# Interface mutations in a minibinder directed at a VapC45 PIN-like domain

The target was a VapC45 PIN-like domain-containing protein from a Terriglobia bacterium. Its site comprised an arginine-rich helix, a neighbouring stretch of strands and several largely polar loops.

Target sequence: MGDPPERSRKQFDGSQQQPPHDDFVLFLDENLHKCAPILSVLEQANIRYKRHTDIFEPGVLDEVWLPKVCQHGWIVLTKDKGIRYNELEIRAIISNKGREFVFTSGNLSGAQMAEILSKALPKIQRLSQRVSAPFIASITQKGEVHVRYDENGSVYEQRRKARSK

Starting sequence of the 77-residue helical minibinder: NIYKFAEELAKEIKENFKVLSIDELAEKIAEKVKENMSEDLYLNLLFYVEMFIEDYYSKEVSEFAVDLMFEIFERLQ

Modelled complex:
Amino acid sequence: MGDPPERSRKQFDGSQQQPPHDDFVLFLDENLHKCAPILSVLEQANIRYKRHTDIFEPGVLDEVWLPKVCQHGWIVLTKDKGIRYNELEIRAIISNKGREFVFTSGNLSGAQMAEILSKALPKIQRLSQRVSAPFIASITQKGEVHVRYDENGSVYEQRRKARSK
Amino acid sequence: NIYKFAEELAKEIKENFKVLSIDELAEKIAEKVKENMSEDLYLNLLFYVEMFIEDYYSKEVSEFAVDLMFEIFERLQ
């Protein structure tokens, strides 16, 4: 049922236009940008998104596209690619003050990820409004969303610091 | 395979819930992690274990697991 309320009628009054930054735009990375079930969920929910393939050549290094994505304020949506890339990506997101949501990879099909995303979207939107960049959050198989890292390190490191006071 | 190992650890944690103290279980699991995973994989393994427990088991076990992952993390440092 995710009917959007309606077209963007202006609330208003205000006759004005335009904010320069609307808000919530997902960027689908190379692991997700061809996943038709994911795209269908986003379109049915009227979520704005950009795809790596529409903007960048294949194989462009993360150090090239990620700053540009973060500068636009777009939020990266990806799936877990393995540990060595995760550490590099974590540092890159954090250093560029970006925001990222990651499906936990566990042999999930595109259809399974789409079902999870449909449940998680309201939480993704709310967390993106309430938590300041930078952060990286995971999306569980039940559609829960948990911050894993922010500029102060992993949640375990943050808890360790709080405990040592 | 890190996912399979994380799932096995989640099951072991559930089996020992209310059987071992958190300190005994954290020591036991931390030793297994050190024997089977390289250090660069520790954080991701702990996140996967926590998430498997949330997906498979009760809220009570999941709340215990949050504290347990921190205690394991302390022993892996």

All structures and binding outcomes were computational estimates, and none was measured. Each variant was made from the template, meaning the best design up to that point. Residues cited with numbers up to 77 belong to the binder, and those from 80 upward to the target.

## The third helix of the binder

Isoleucine in place of Leu43 greatly improved the modelled interface. Leucine had rested against target Ser154 and Tyr156, and isoleucine also reached Glu157. The backbone of binder Leu46 gained a hydrogen bond to Tyr156, while Phe73 met Arg160. Branching closer to the backbone may have seated the binder better against the target helix. This variant became the template.

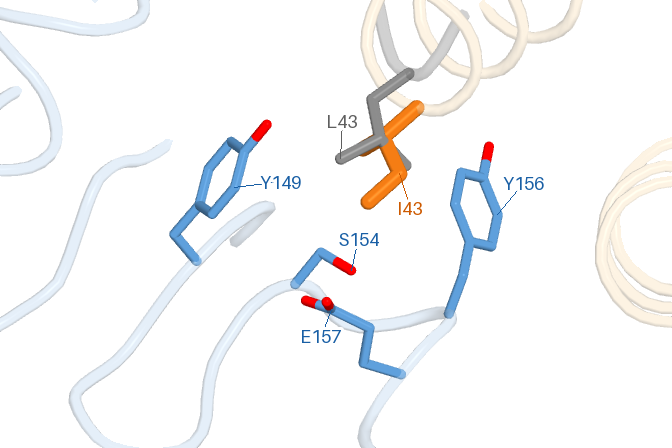
Isoleucine (orange) in place of Leu43 (gray), with target Tyr149, Ser154, Tyr156 and Glu157 in blue. Throughout, dashed lines are the polar contacts of just the one model drawn; only those that persist from model to model count as bonds in the text.

Glutamate in place of Val19, together with aspartate in place of Met51, raised predicted affinity. Position 19 had no consistent target contact in either form. Methionine had touched target Thr104; aspartate kept that contact and added salt bridges to Arg84 and Arg148 and a hydrogen bond to Tyr85. A carboxylate between arginines plausibly explained the gain, although the mutations were not tested separately. Both were carried forward.

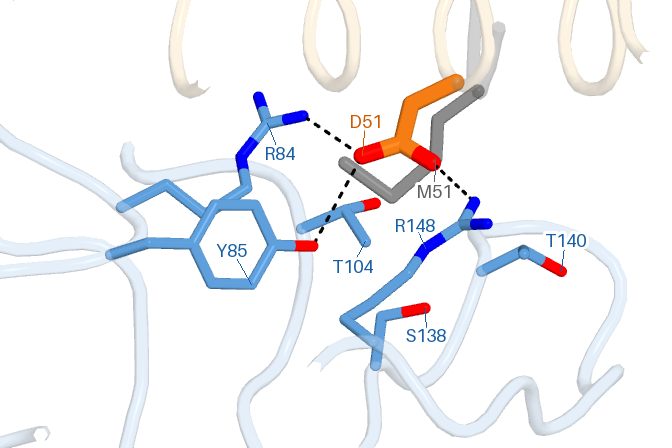
Aspartate in place of Met51, with target Arg84, Tyr85, Thr104 and Arg148.

With glutamate in place of Asp51, predicted affinity fell. The longer side chain hydrogen-bonded to target Thr104 and Ser138 and lay against Thr140, giving up the links to Arg84, Arg148 and Tyr85. Since the charge was unchanged, the placement of the carboxylate appeared to matter.

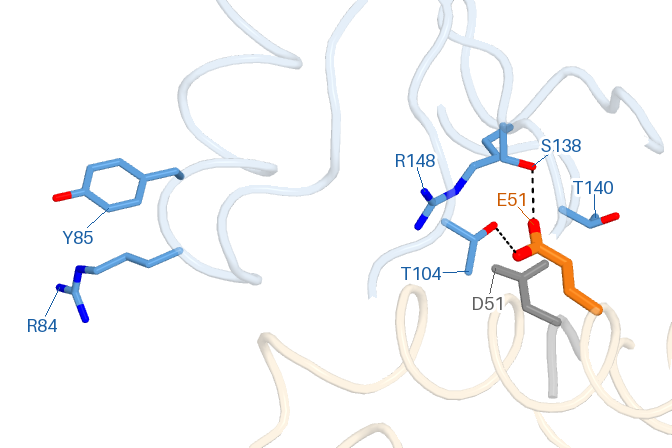
Glutamate in place of Asp51, with target Arg84, Thr104, Ser138 and Arg148.

## The target helix and the loops of the site

Alanine in place of Phe70 was predicted to destabilize the complex severely. From the binder's fourth helix, the ring had spanned target Arg159, Arg160 and Arg163, whereas alanine reached only Arg163. Arginines offer long aliphatic stems and flat guanidinium groups to an aromatic ring, and a methyl group probably covered too little of that surface.

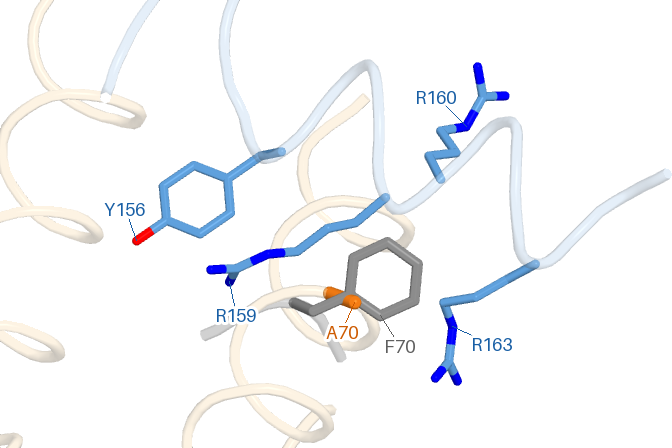
Alanine in place of Phe70, with target Arg159, Arg160 and Arg163.

When phenylalanine in place of Ile43 was combined with aspartate in place of Tyr48, the modelled interface deteriorated sharply. In the template, Ile43 met target Ser154 and Glu157, while Tyr48 lay along Arg84 and hydrogen-bonded to its backbone. The variant could not be placed reliably on the target, so its contacts offered no explanation.

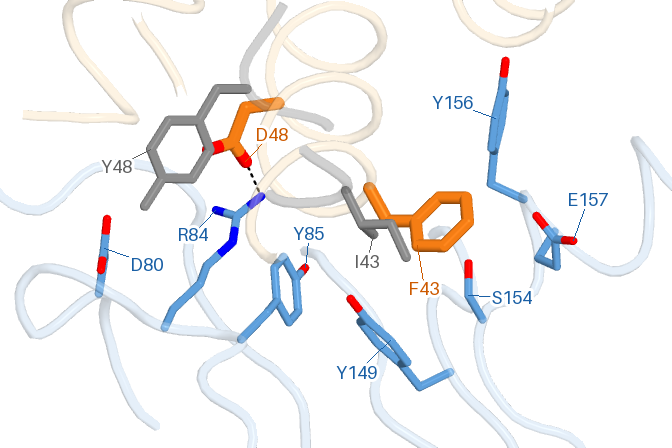
Phenylalanine in place of Ile43 and aspartate in place of Tyr48, with target Arg84, Ser154 and Glu157.

Aspartate in place of Asn44, paired with glycine in place of Asp55, was predicted to diminish binding. Position 44 exchanged its hydrogen bond to the backbone of target Tyr85 for one to Tyr149. Asp55 had hydrogen-bonded to the backbone and side chain of Gln141, which glycine only grazed. Either loss could have contributed, as could glycine's tendency to weaken helices.

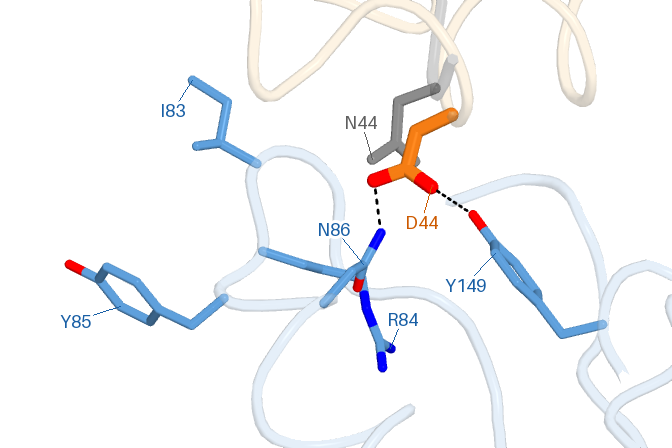
Aspartate in place of Asn44, with target Arg84, Tyr85 and Tyr149.

On its own, aspartate in place of Asn44 lowered predicted affinity. The contact with target Tyr85 gave way to marginal approaches to Ile83, Asn86 and Tyr149. An amide can donate a hydrogen bond where a carboxylate cannot, which may explain why asparagine better suited the backbone of this loop.

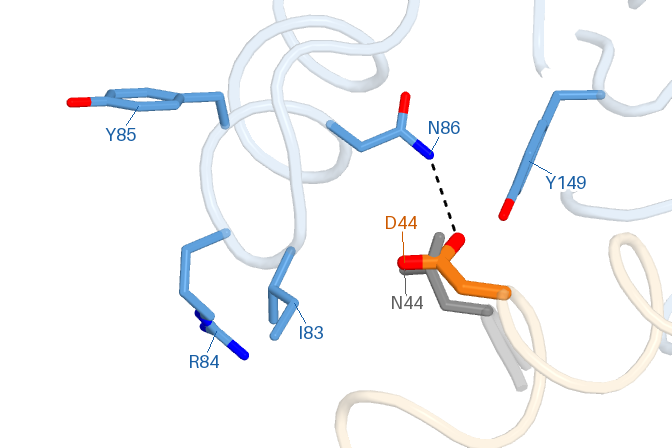
Aspartate in place of Asn44, with target Ile83, Tyr85, Asn86 and Tyr149.

The combination of glutamine in place of Asp51 and glutamate in place of Gln77 was predicted to be harmful. Gln51 hydrogen-bonded to target Thr104 and Arg148 but, being neutral, could not retain the salt bridges. At the binder's C-terminus, Glu77 scarcely reached Arg160, against which glutamine had rested. The result was consistent with a preference for aspartate at position 51, though either mutation may have contributed.

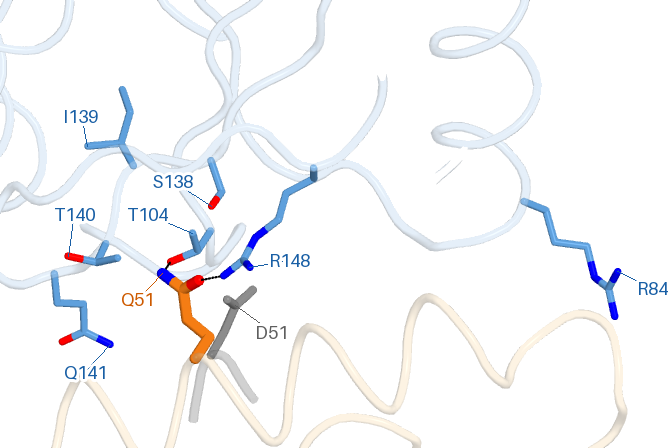
Glutamine in place of Asp51, with target Arg84, Thr104, Thr140 and Arg148.

Glutamate in place of Tyr48 was predicted to be harmless, leaving the modelled interface about as favourable as before. The tyrosine's contacts with target Arg84 were replaced by a salt bridge to that residue and a hydrogen bond to Ser105. However, the new carboxylate sat close to Asp80, and repulsion may have offset the gains. The template kept its tyrosine.

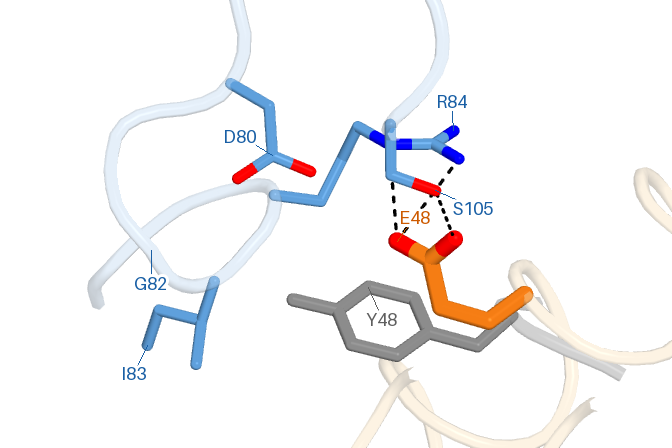
Glutamate in place of Tyr48, with target Asp80, Arg84 and Ser105.

Glutamate in place of Tyr3, with aspartate in place of Tyr48, was predicted to destabilize the complex. Tyr3, on the binder's first helix, had touched and hydrogen-bonded to target Asp80 and the backbone of Gly82; glutamate merely brushed Gly106. Asp48 formed a salt bridge with Arg84, as the tolerated Glu48 had. This suggested a cost from losing Tyr3, but neither mutation was examined alone.

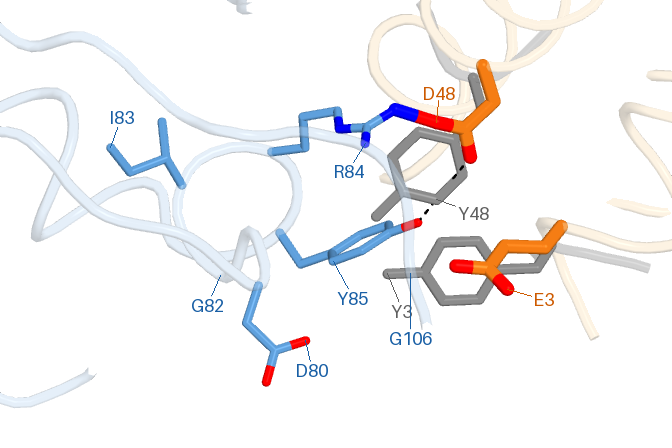
Glutamate in place of Tyr3 and aspartate in place of Tyr48, with target Asp80, Gly82, Arg84 and Gly106.

## Target Tyr156 and the surrounding surface

With isoleucine in place of Leu46, predicted affinity fell steeply. The side chain still touched target Tyr156, but the hydrogen bond from the binder's backbone disappeared, and Tyr3 shifted from Asp80 and Gly82 towards Ser105 and Gly106. Beta-branching here may have disturbed the seating of the helix, although the contacts did not fully explain so large an effect.

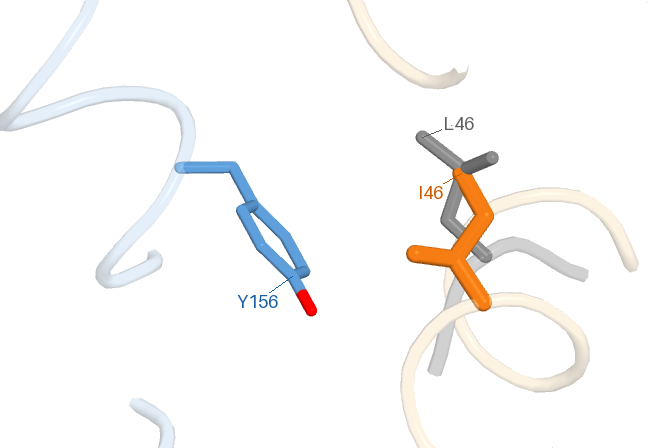
Isoleucine in place of Leu46, with target Tyr156.

Glycine in place of Asp55 and glutamine in place of Phe70 together made the modelled interface deteriorate. Glycine again gave up the hydrogen bonds to target Gln141. Gln70 lost Arg160 and Arg163 but stayed against Arg159 and hydrogen-bonded to the backbone of Tyr156. These contacts might explain why the decline was milder than with alanine at position 70, though each mutation's share remained unknown.

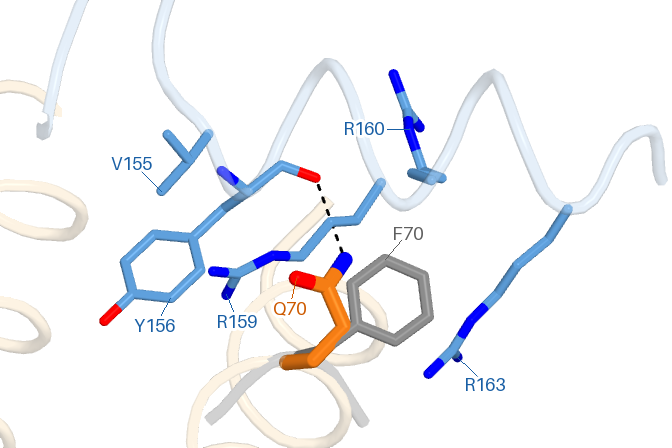
Glutamine in place of Phe70, with target Tyr156, Arg159, Arg160 and Arg163.

Tyrosine in place of Phe47, accompanied by phenylalanine in place of Asp51, was predicted to diminish binding greatly. Tyr47 remained against target Arg148, Tyr149, Val155 and Tyr156 and hydrogen-bonded to the Arg148 backbone, but lost Tyr85 and Ser154. Phe51 lay among Thr104, Ser105, Thr140 and Gln141 with no salt bridges. A bulky nonpolar ring in this polar region was a likely cause, although a cost from Tyr47 could not be excluded.

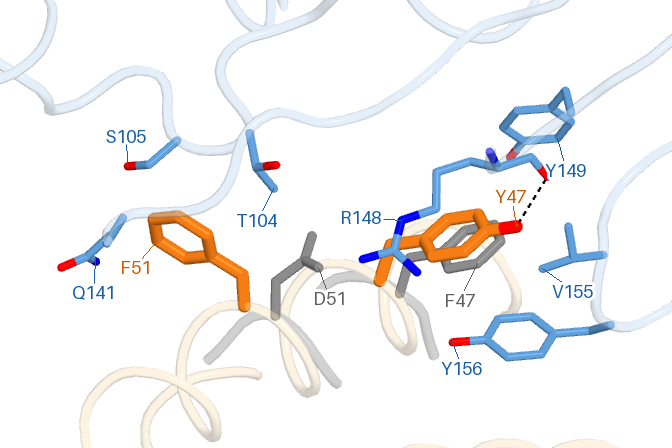
Tyrosine in place of Phe47 and phenylalanine in place of Asp51, with target Thr104, Gln141, Arg148 and Tyr156.

Methionine in place of Glu50 was predicted to be very harmful. The glutamate had tied a target strand to the target helix, through a salt bridge with Arg148 and a hydrogen bond to Tyr156. Methionine made neither and only skimmed Tyr156, suggesting that this position depended on the carboxylate more than on side-chain length.

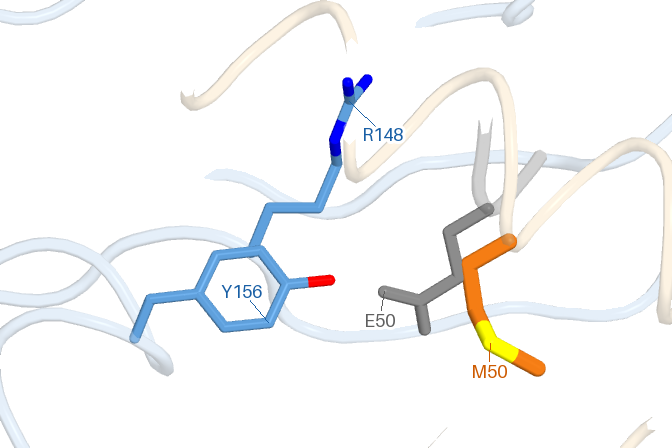
Methionine in place of Glu50, with target Arg148 and Tyr156.

Valine in place of Asn44, combined with tryptophan in place of Met69, was predicted to destabilize the complex strongly. Asn44 had hydrogen-bonded to the backbone of target Tyr85, and Met69 had rested on Tyr156. No dependable arrangement of the complex emerged, so the loss of the amide and crowding by the indole remained conjectures.

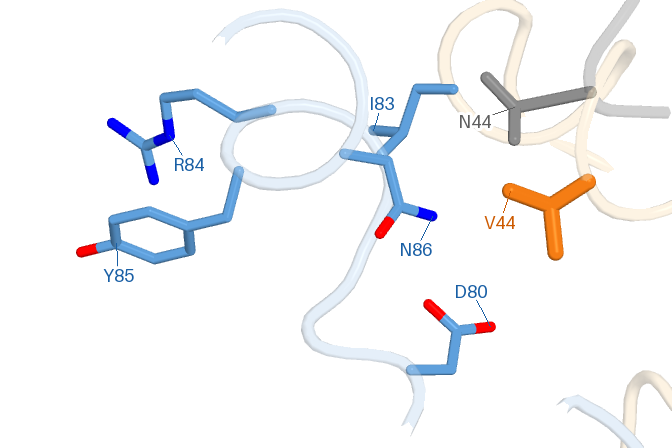
Valine in place of Asn44, with target Ile83, Arg84, Tyr85 and Asn86.

## The interface as a whole

The best design carried glutamate in place of Val19, isoleucine in place of Leu43 and aspartate in place of Met51. Its interface was modelled with confidence and was predicted to be far better than that of the starting design.

Final sequence: NIYKFAEELAKEIKENFKELSIDELAEKIAEKVKENMSEDLYINLLFYVEDFIEDYYSKEVSEFAVDLMFEIFERLQ

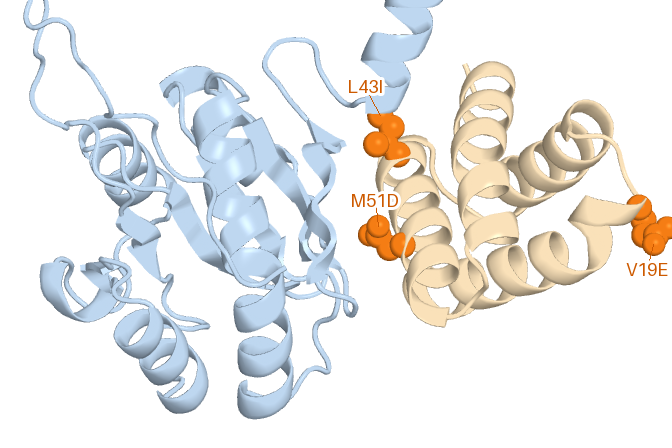
The final complex, with the target in pale blue, the binder in pale orange and side chains that differ from the start as orange spheres.

At the centre of the site, the predictions favoured precisely placed acids: Asp51 between target Arg84 and Arg148, and Glu50 linking Arg148 to Tyr156. Around the start of the target helix they favoured hydrophobic side chains of particular shape, with isoleucine at position 43 but leucine at 46, alongside Phe47, Met69 and Phe73. The arginines of that helix were best served by an aromatic ring at position 70, flanked by salt bridges from Asp67, Glu71 and Glu74, which were never varied. Along the target loops, the preferred design kept the neutral amide of Asn44 and the hydrogen bonds of Tyr3 and Asp55, while position 48 accepted tyrosine or glutamate.

The predictions argued against lengthening Asp51, removing the acid at position 50, introducing one at 44, beta-branching at 46 and truncating Phe70. With less certainty, because the mutations came in pairs, they also disfavoured neutral residues at 51, glycine at 55, glutamate at 3 and large aromatic rings at 43 or 69.